# Editing a nanobody against a putative quinol monooxygenase

Our target was a putative quinol monooxygenase from Microbacteriaceae: MTYLLINKLTTQPGKRDEVTQILLTSGAAFDDQEACLMSLVSHDTNEDDVVWVQDVWTDRAAHERAMADPRMQEYVRAAIPLLAGMPEQHEIVVAGGKIPFDLG

We began with this nanobody, numbered sequentially along its chain: EVQLVESGGGLVQTGGSLRLSCTASGSITNFYARGWYRQVPGTQYELVAGIYFGYIDFYEDSVKGRFTISRDNAKNTLYLQMNSLKPEDTGMYYCAGRERGESDESWGQGTQVTVSS

Every structure and binding outcome here is a computed prediction, with no measured affinity behind it.

## p.Phe58Tyr/p.Gly101Asn

The p.Phe58Tyr/p.Gly101Asn mutant was predicted to bind more avidly than the starting nanobody, and it became the working design. In CDR2, Tyr58 lay against the target's helical Ile80 and Pro81, just as phenylalanine had. In CDR3, Asn101 kept glycine's backbone-to-backbone hydrogen bond with target Gln89 and added a bond to the backbone of Glu91, further along that strand. That extra bond may have helped, but the edits came together, so we can't divide the credit.

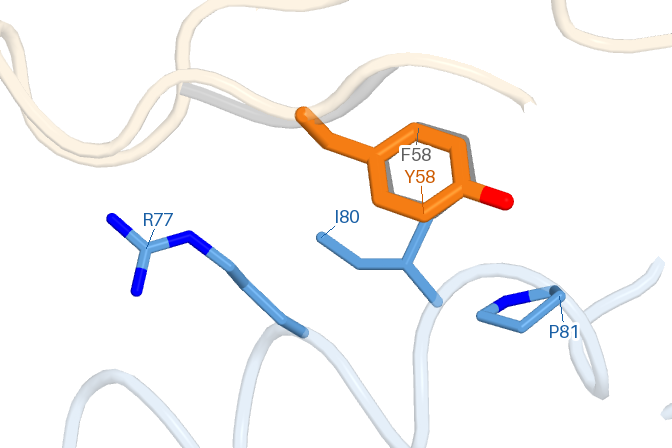
Here is p.Phe58Tyr beside target Arg77, Ile80 and Pro81, with the old side chain gray, the new one orange and the target's residues blue. In every panel, a dashed line is a polar contact in that particular model; the description keeps to bonds found in a majority of the models.

## p.Arg34Tyr/p.Tyr58Lys

With p.Arg34Tyr/p.Tyr58Lys applied, predicted binding was reduced, so we kept neither edit. Position 34, in CDR1, only grazed target Met86 with either side chain. Lys58 still reached target Ile80 and Pro81, and now leaned on Arg77 too. A flexible, positively charged chain beside an arginine was plausibly a poor substitute for a flat ring.

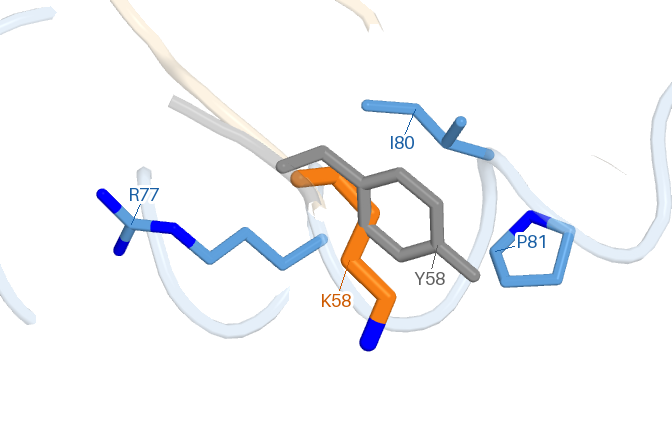
The p.Tyr58Lys edit is shown with target Arg77, Ile80 and Pro81.

## p.Asp57Ala/p.Tyr58Phe

When we made p.Asp57Ala/p.Tyr58Phe, computed binding stayed about level, and the working design stood. In CDR2, position 57 hydrogen-bonded to target Arg77 through its own backbone, which alanine could do as well as aspartate. Phe58 covered target Ile80 and Pro81 as tyrosine had, suggesting that the hydroxyl mattered little.

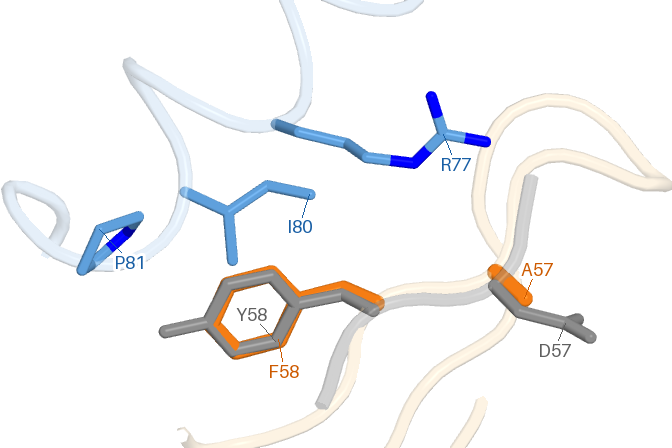
Target Arg77, Ile80 and Pro81 appear alongside p.Asp57Ala/p.Tyr58Phe.

## p.Ile56Gly/p.Asn101Arg

Here p.Ile56Gly/p.Asn101Arg lowered predicted binding sharply, and both edits were dropped. Ile56, in CDR2, had rested on the target helix at Gln73, Val76 and Arg77, while Asn101 had bonded to the strand at Gln89 and Glu91. The mutant couldn't be placed reliably, so we have only chemistry to go on. Glycine removed a hydrophobic side chain and may have loosened the loop, while arginine brought bulk and charge. Either could have hurt.

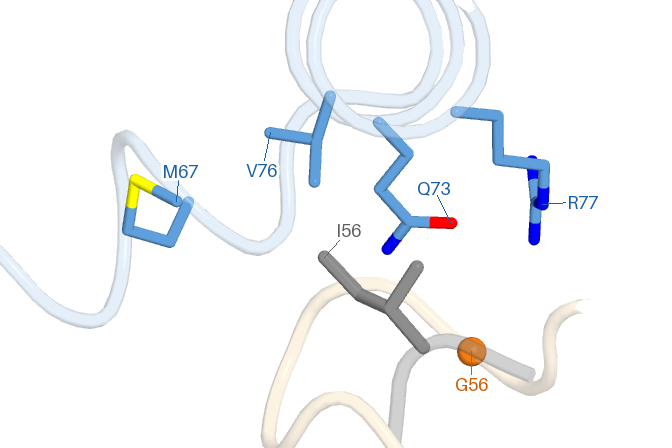
The p.Ile56Gly edit is laid onto the earlier design's pose, with target Met67, Gln73, Val76 and Arg77.

## p.Tyr55Ser/p.Arg100Ile

Given p.Tyr55Ser/p.Arg100Ile, the nanobody was expected to bind better, and both edits joined the working design. In CDR2, Tyr55 had merely brushed target Glu64 and Gln73, and serine still brushed Gln73, so little contact was given up. In CDR3, Ile100 lost arginine's hydrogen bond to target Gln89 but stayed against Glu91. Elsewhere, binder Tyr37 and Tyr52 gained packing with target Met86 and Pro87, respectively. Perhaps the smaller side chains let the nanobody settle onto that target loop.

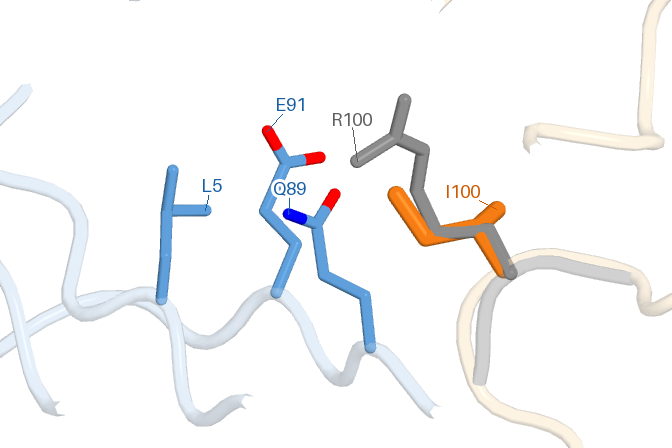
This view shows p.Arg100Ile with target Leu5, Gln89 and Glu91.

## p.Asp57Trp/p.Tyr58Gln

The p.Asp57Trp/p.Tyr58Gln mutant was predicted to bind far less avidly than the working design, and we set it aside. Trp57 preserved the backbone bond to target Arg77. Gln58 lay against target Arg77 and Ile80 and even bonded to the Arg77 backbone, but it lost Pro81. A new polar bond apparently couldn't replace the ring, though the bulky tryptophan may share the blame.

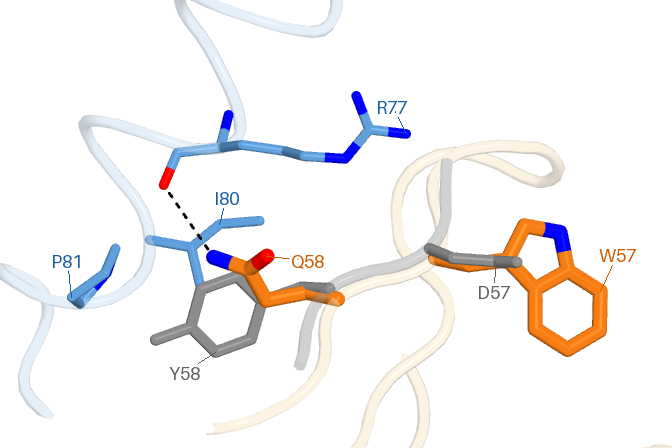
We see p.Asp57Trp/p.Tyr58Gln beside target Arg77, Ile80 and Pro81.

## p.Ile100Val/p.Asn101Thr

With p.Ile100Val/p.Asn101Thr in place, modelled binding was weaker, and neither edit stayed. Val100 met target Glu91 as isoleucine had. Thr101 retained the backbone pairing with target Gln89 but lost the bond to the Glu91 backbone, perhaps because its hydroxyl lacks the reach of asparagine's amide. Binder Ser103 also lost its hydrogen bond to target Glu88.

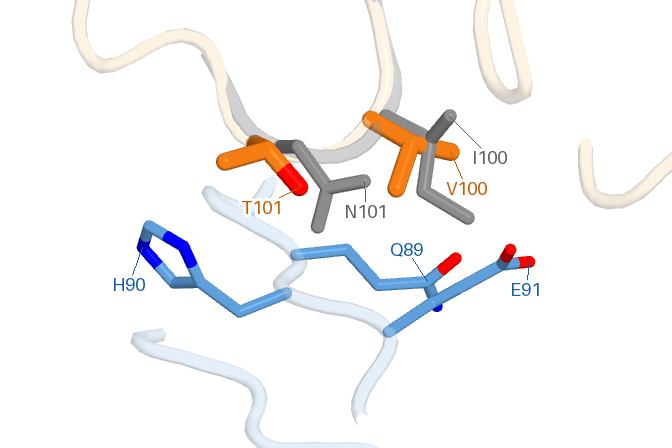
The p.Ile100Val/p.Asn101Thr edits are drawn with target Gln89, His90 and Glu91.

## p.Tyr58Ser/p.Asn101Tyr

When we made p.Tyr58Ser/p.Asn101Tyr, predicted binding fell steeply, so the working design stood. There was no trustworthy arrangement of the complex from which to read contacts. Serine was probably too small to cover target Ile80 and Pro81, and tyrosine may have been unable to reproduce asparagine's bond to the target's Glu91 backbone.

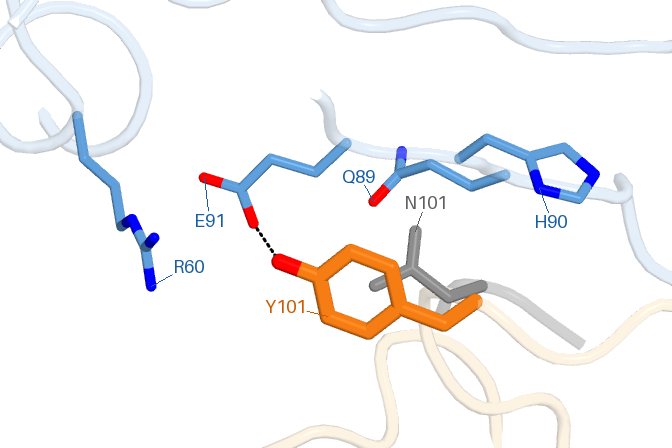
Here p.Asn101Tyr appears with target Arg60, Gln89, His90 and Glu91.

## p.Phe53Ile/p.Ser103Asn

Here p.Phe53Ile/p.Ser103Asn kept computed binding roughly steady, and we didn't carry it forward. In CDR2, Ile53 sat against target Met67 and Val76 like phenylalanine, so this greasy patch seemed to accept a branched hydrocarbon too. In CDR3, Asn103 traded serine's hydrogen bond with target Glu88 for one with His90, possibly an even exchange.

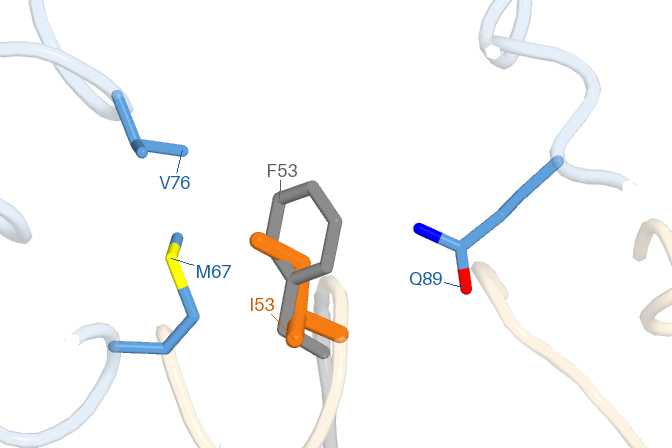
The p.Phe53Ile edit is shown with target Met67, Val76 and Gln89.

## p.Ile100Leu/p.Asn101Phe

Given p.Ile100Leu/p.Asn101Phe, the nanobody was expected to bind worse, and both edits were discarded. Leu100 spread from target Glu91 onto Gln89 and His90. Phe101 kept the backbone pairing with Gln89 and lay over His90 and Glu91. But the bond to the Glu91 backbone vanished, along with binder Ser103's bond to target Glu88, just as in the threonine mutant. This polar strand seemed to reward hydrogen bonds more than added hydrophobic contact.

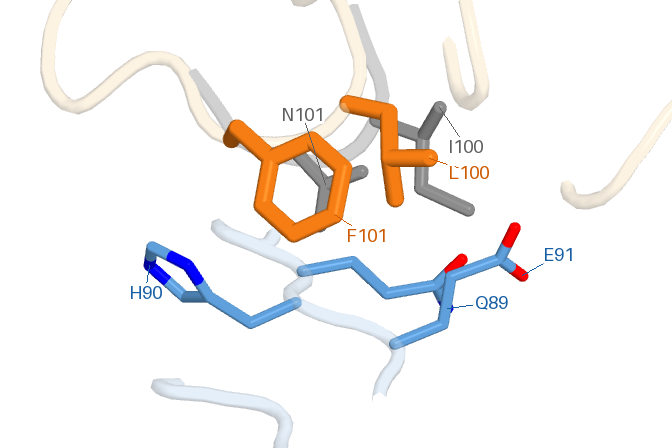
Target Gln89, His90 and Glu91 accompany p.Ile100Leu/p.Asn101Phe.

## p.Glu102Gln/p.Ser103Thr

The p.Glu102Gln/p.Ser103Thr mutant was predicted to bind about as well as the working design, which we retained. CDR3 position 102 only skimmed target Glu88, Gln89 and His90, charged or not. Thr103 rested against Glu88 without serine's hydrogen bond, suggesting that this particular bond was dispensable.

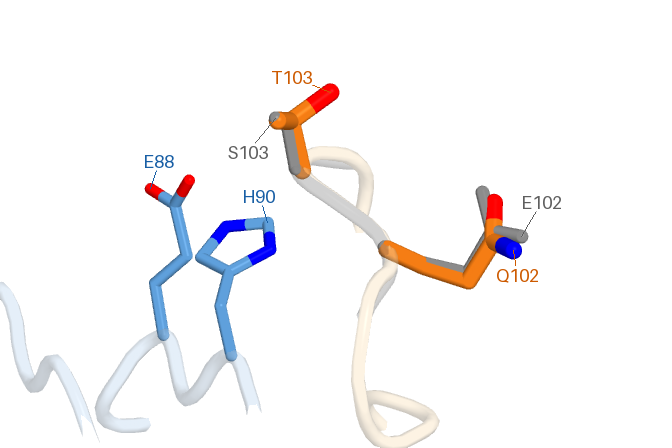
We see p.Glu102Gln/p.Ser103Thr with target Glu88 and His90.

## p.Arg34Ser/p.Tyr58Glu

With p.Arg34Ser/p.Tyr58Glu applied, predicted binding was reduced, and we kept neither edit. Ser34, like arginine, hardly met target Met86. You might think Glu58 would suit target Arg77, but it only lay against that residue and Ile80, forming no salt bridge and losing Pro81. Mutants with either charge at 58 had now fared worse, pointing to the missing ring.

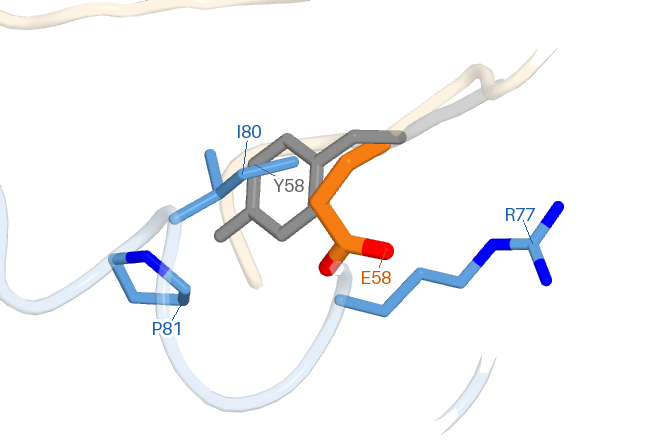
This view shows p.Tyr58Glu with target Arg77, Ile80 and Pro81.

## p.Asp57Gly/p.Ser103Glu

When we made p.Asp57Gly/p.Ser103Glu, modelled binding went down, and the working design stayed as it was. Gly57 maintained the backbone bond to target Arg77. Glu103, however, put a negative charge beside target Glu88, where serine had made a hydrogen bond. Repulsion is a reasonable explanation, although glycine's flexibility could have contributed.

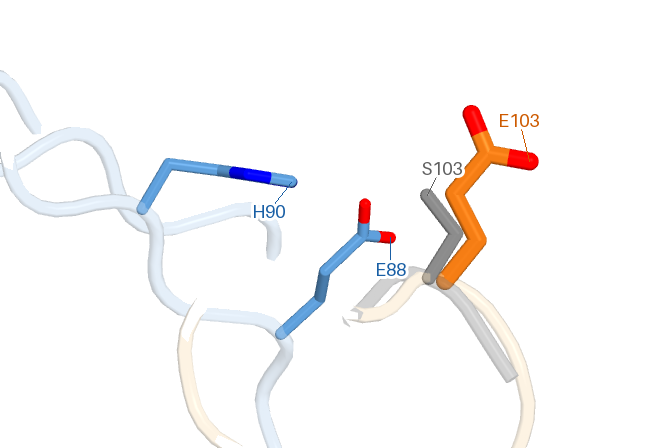
The p.Ser103Glu edit is drawn with target Glu88 and His90.

## p.Asp57Asn/p.Tyr58Asn

Here p.Asp57Asn/p.Tyr58Asn greatly lowered predicted binding, and both edits were dropped. Once again, position 57 kept its backbone bond to target Arg77. Asn58 reached target Ile80 but no longer Pro81, and a short polar amide was probably poor cover for those nonpolar side chains.

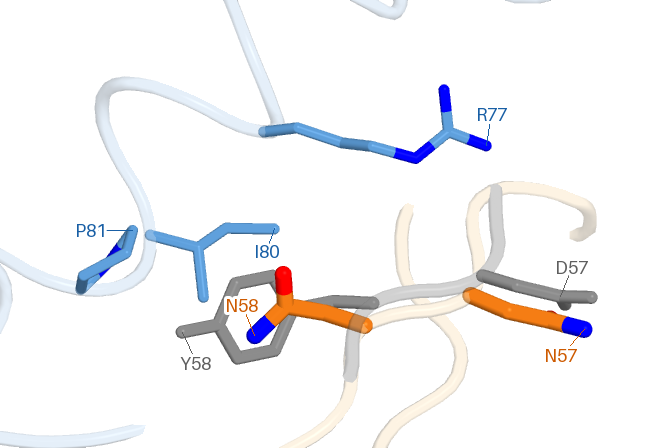
Target Arg77, Ile80 and Pro81 are shown with p.Asp57Asn/p.Tyr58Asn.

## p.Tyr32Asn/p.Arg34Ile

Given p.Tyr32Asn/p.Arg34Ile, the nanobody was expected to bind far better, and both CDR1 edits entered the working design. Asn32 stayed against target Gln89, as tyrosine had, and added a hydrogen bond to the backbone of Pro87. Ile34 made no lasting target contact, where arginine had grazed Met86. Meanwhile, binder Phe53 gained target Pro87 and Gln89, and binder Tyr58 gained target Arg77. The smaller residue at 32 may have made room for Phe53, or isoleucine may have helped the nanobody's loops settle. This mutant couldn't separate the two.

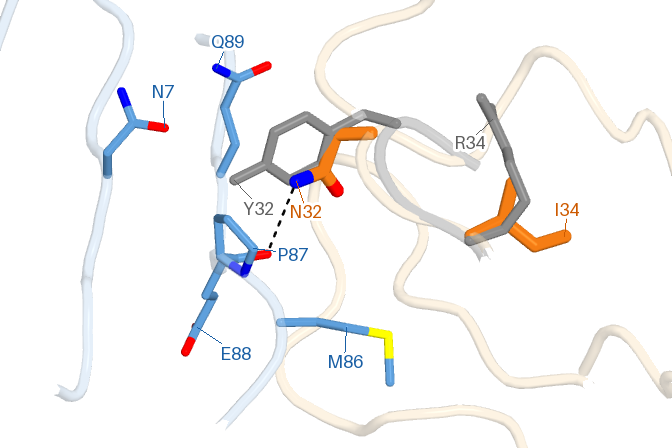
Here p.Tyr32Asn/p.Arg34Ile appears with target Asn7, Met86, Pro87, Glu88 and Gln89.

## p.Tyr52Val/p.Tyr58Arg

The p.Tyr52Val/p.Tyr58Arg mutant was predicted to bind far less avidly, so we set it aside. In CDR2, Val52 still touched target Ile80 and Pro87. Arg58 kept target Ile80 and bonded to the backbones of Leu83 and Gly85, but left Arg77 and Pro81. Binder Phe53 shifted partners, and binder Asn32 lost its bond to target Pro87. Removing both rings seemed to disturb the fit more than the new bonds could repay.

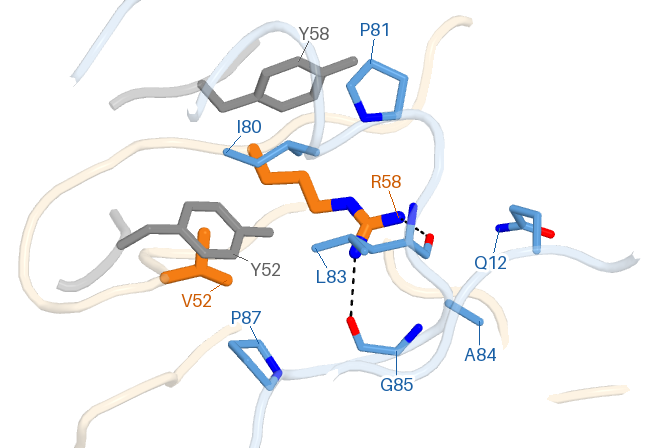
We see p.Tyr52Val/p.Tyr58Arg with target Gln12, Ile80, Pro81, Leu83, Ala84, Gly85 and Pro87.

## p.Asp57Lys/p.Ser103Pro

With p.Asp57Lys/p.Ser103Pro applied, computed binding was essentially maintained, and the working design stood. Asp57 had by now formed a salt bridge with target Arg77, and lysine gave that up while keeping the backbone bond. Pro103 lost serine's bond to target Glu88 and scarcely reached it. Neither lost interaction appeared to carry much weight.

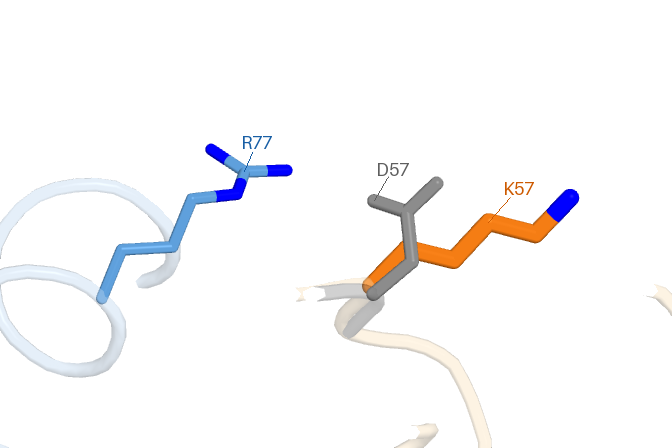
The p.Asp57Lys edit is shown beside target Arg77.

## p.Asn32Ala/p.Ser103Pro

When we made p.Asn32Ala/p.Ser103Pro, predicted binding stayed about the same, and neither edit was adopted. Ala32 lost the bond to target Pro87 and only brushed that residue and Gln89, while Pro103 again gave up the bond to target Glu88. So Asn32's hydrogen bond probably wasn't the whole explanation for the earlier gain, though new contacts, including binder Ser55 and Ile56 with target Met67, may have compensated.

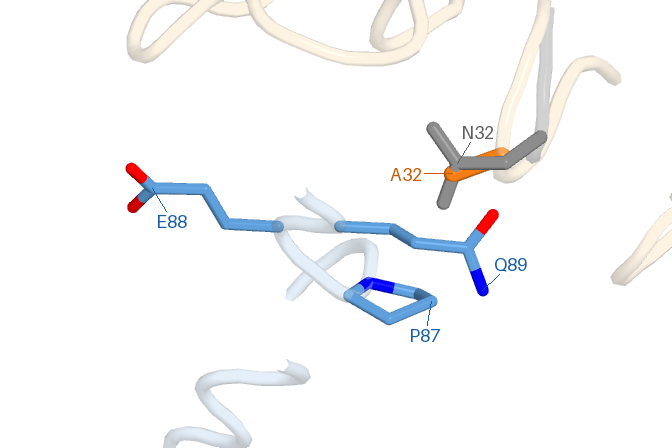
This view shows p.Asn32Ala with target Pro87, Glu88 and Gln89.

## The resulting design and what the target wants

The best predicted binder carried p.Tyr32Asn/p.Arg34Ile/p.Tyr55Ser/p.Phe58Tyr/p.Arg100Ile/p.Gly101Asn: EVQLVESGGGLVQTGGSLRLSCTASGSITNFNAIGWYRQVPGTQYELVAGIYFGSIDYYEDSVKGRFTISRDNAKNTLYLQMNSLKPEDTGMYYCAGREINESDESWGQGTQVTVSS

It was expected to bind far better than the starting nanobody, and its interface was modelled with confidence.

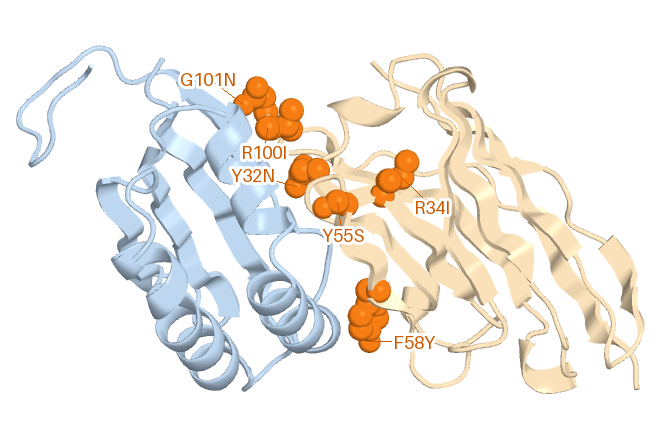
The whole final complex has the target in pale blue, the binder in pale orange and the side chains that differ from the start as orange spheres.

So what did the predictions favor? Against the target's helical surface, they favored a hydrophobic CDR2, above all tyrosine or phenylalanine at 58, over target Ile80 and Pro81. Binder Tyr52 and Ile56 looked worth keeping, though neither was edited alone, and 53 accepted phenylalanine or isoleucine. Position 57 bonded through its backbone and tolerated alanine or lysine.

Along the target's strand, they favored asparagine at binder 101 for its bonds to the target backbone, with isoleucine at 100. Binder Arg98 held the neighboring target loop at Met86 and Pro87 but was never varied. The favored designs also had smaller residues at 32 and 55, and isoleucine at 34.

Bearing in mind that every edit came with a partner, the predictions argued against glycine at binder 56, bulky residues or threonine at 101, an acid at 103 beside target Glu88 and, most consistently, a polar or charged replacement for the ring at 58.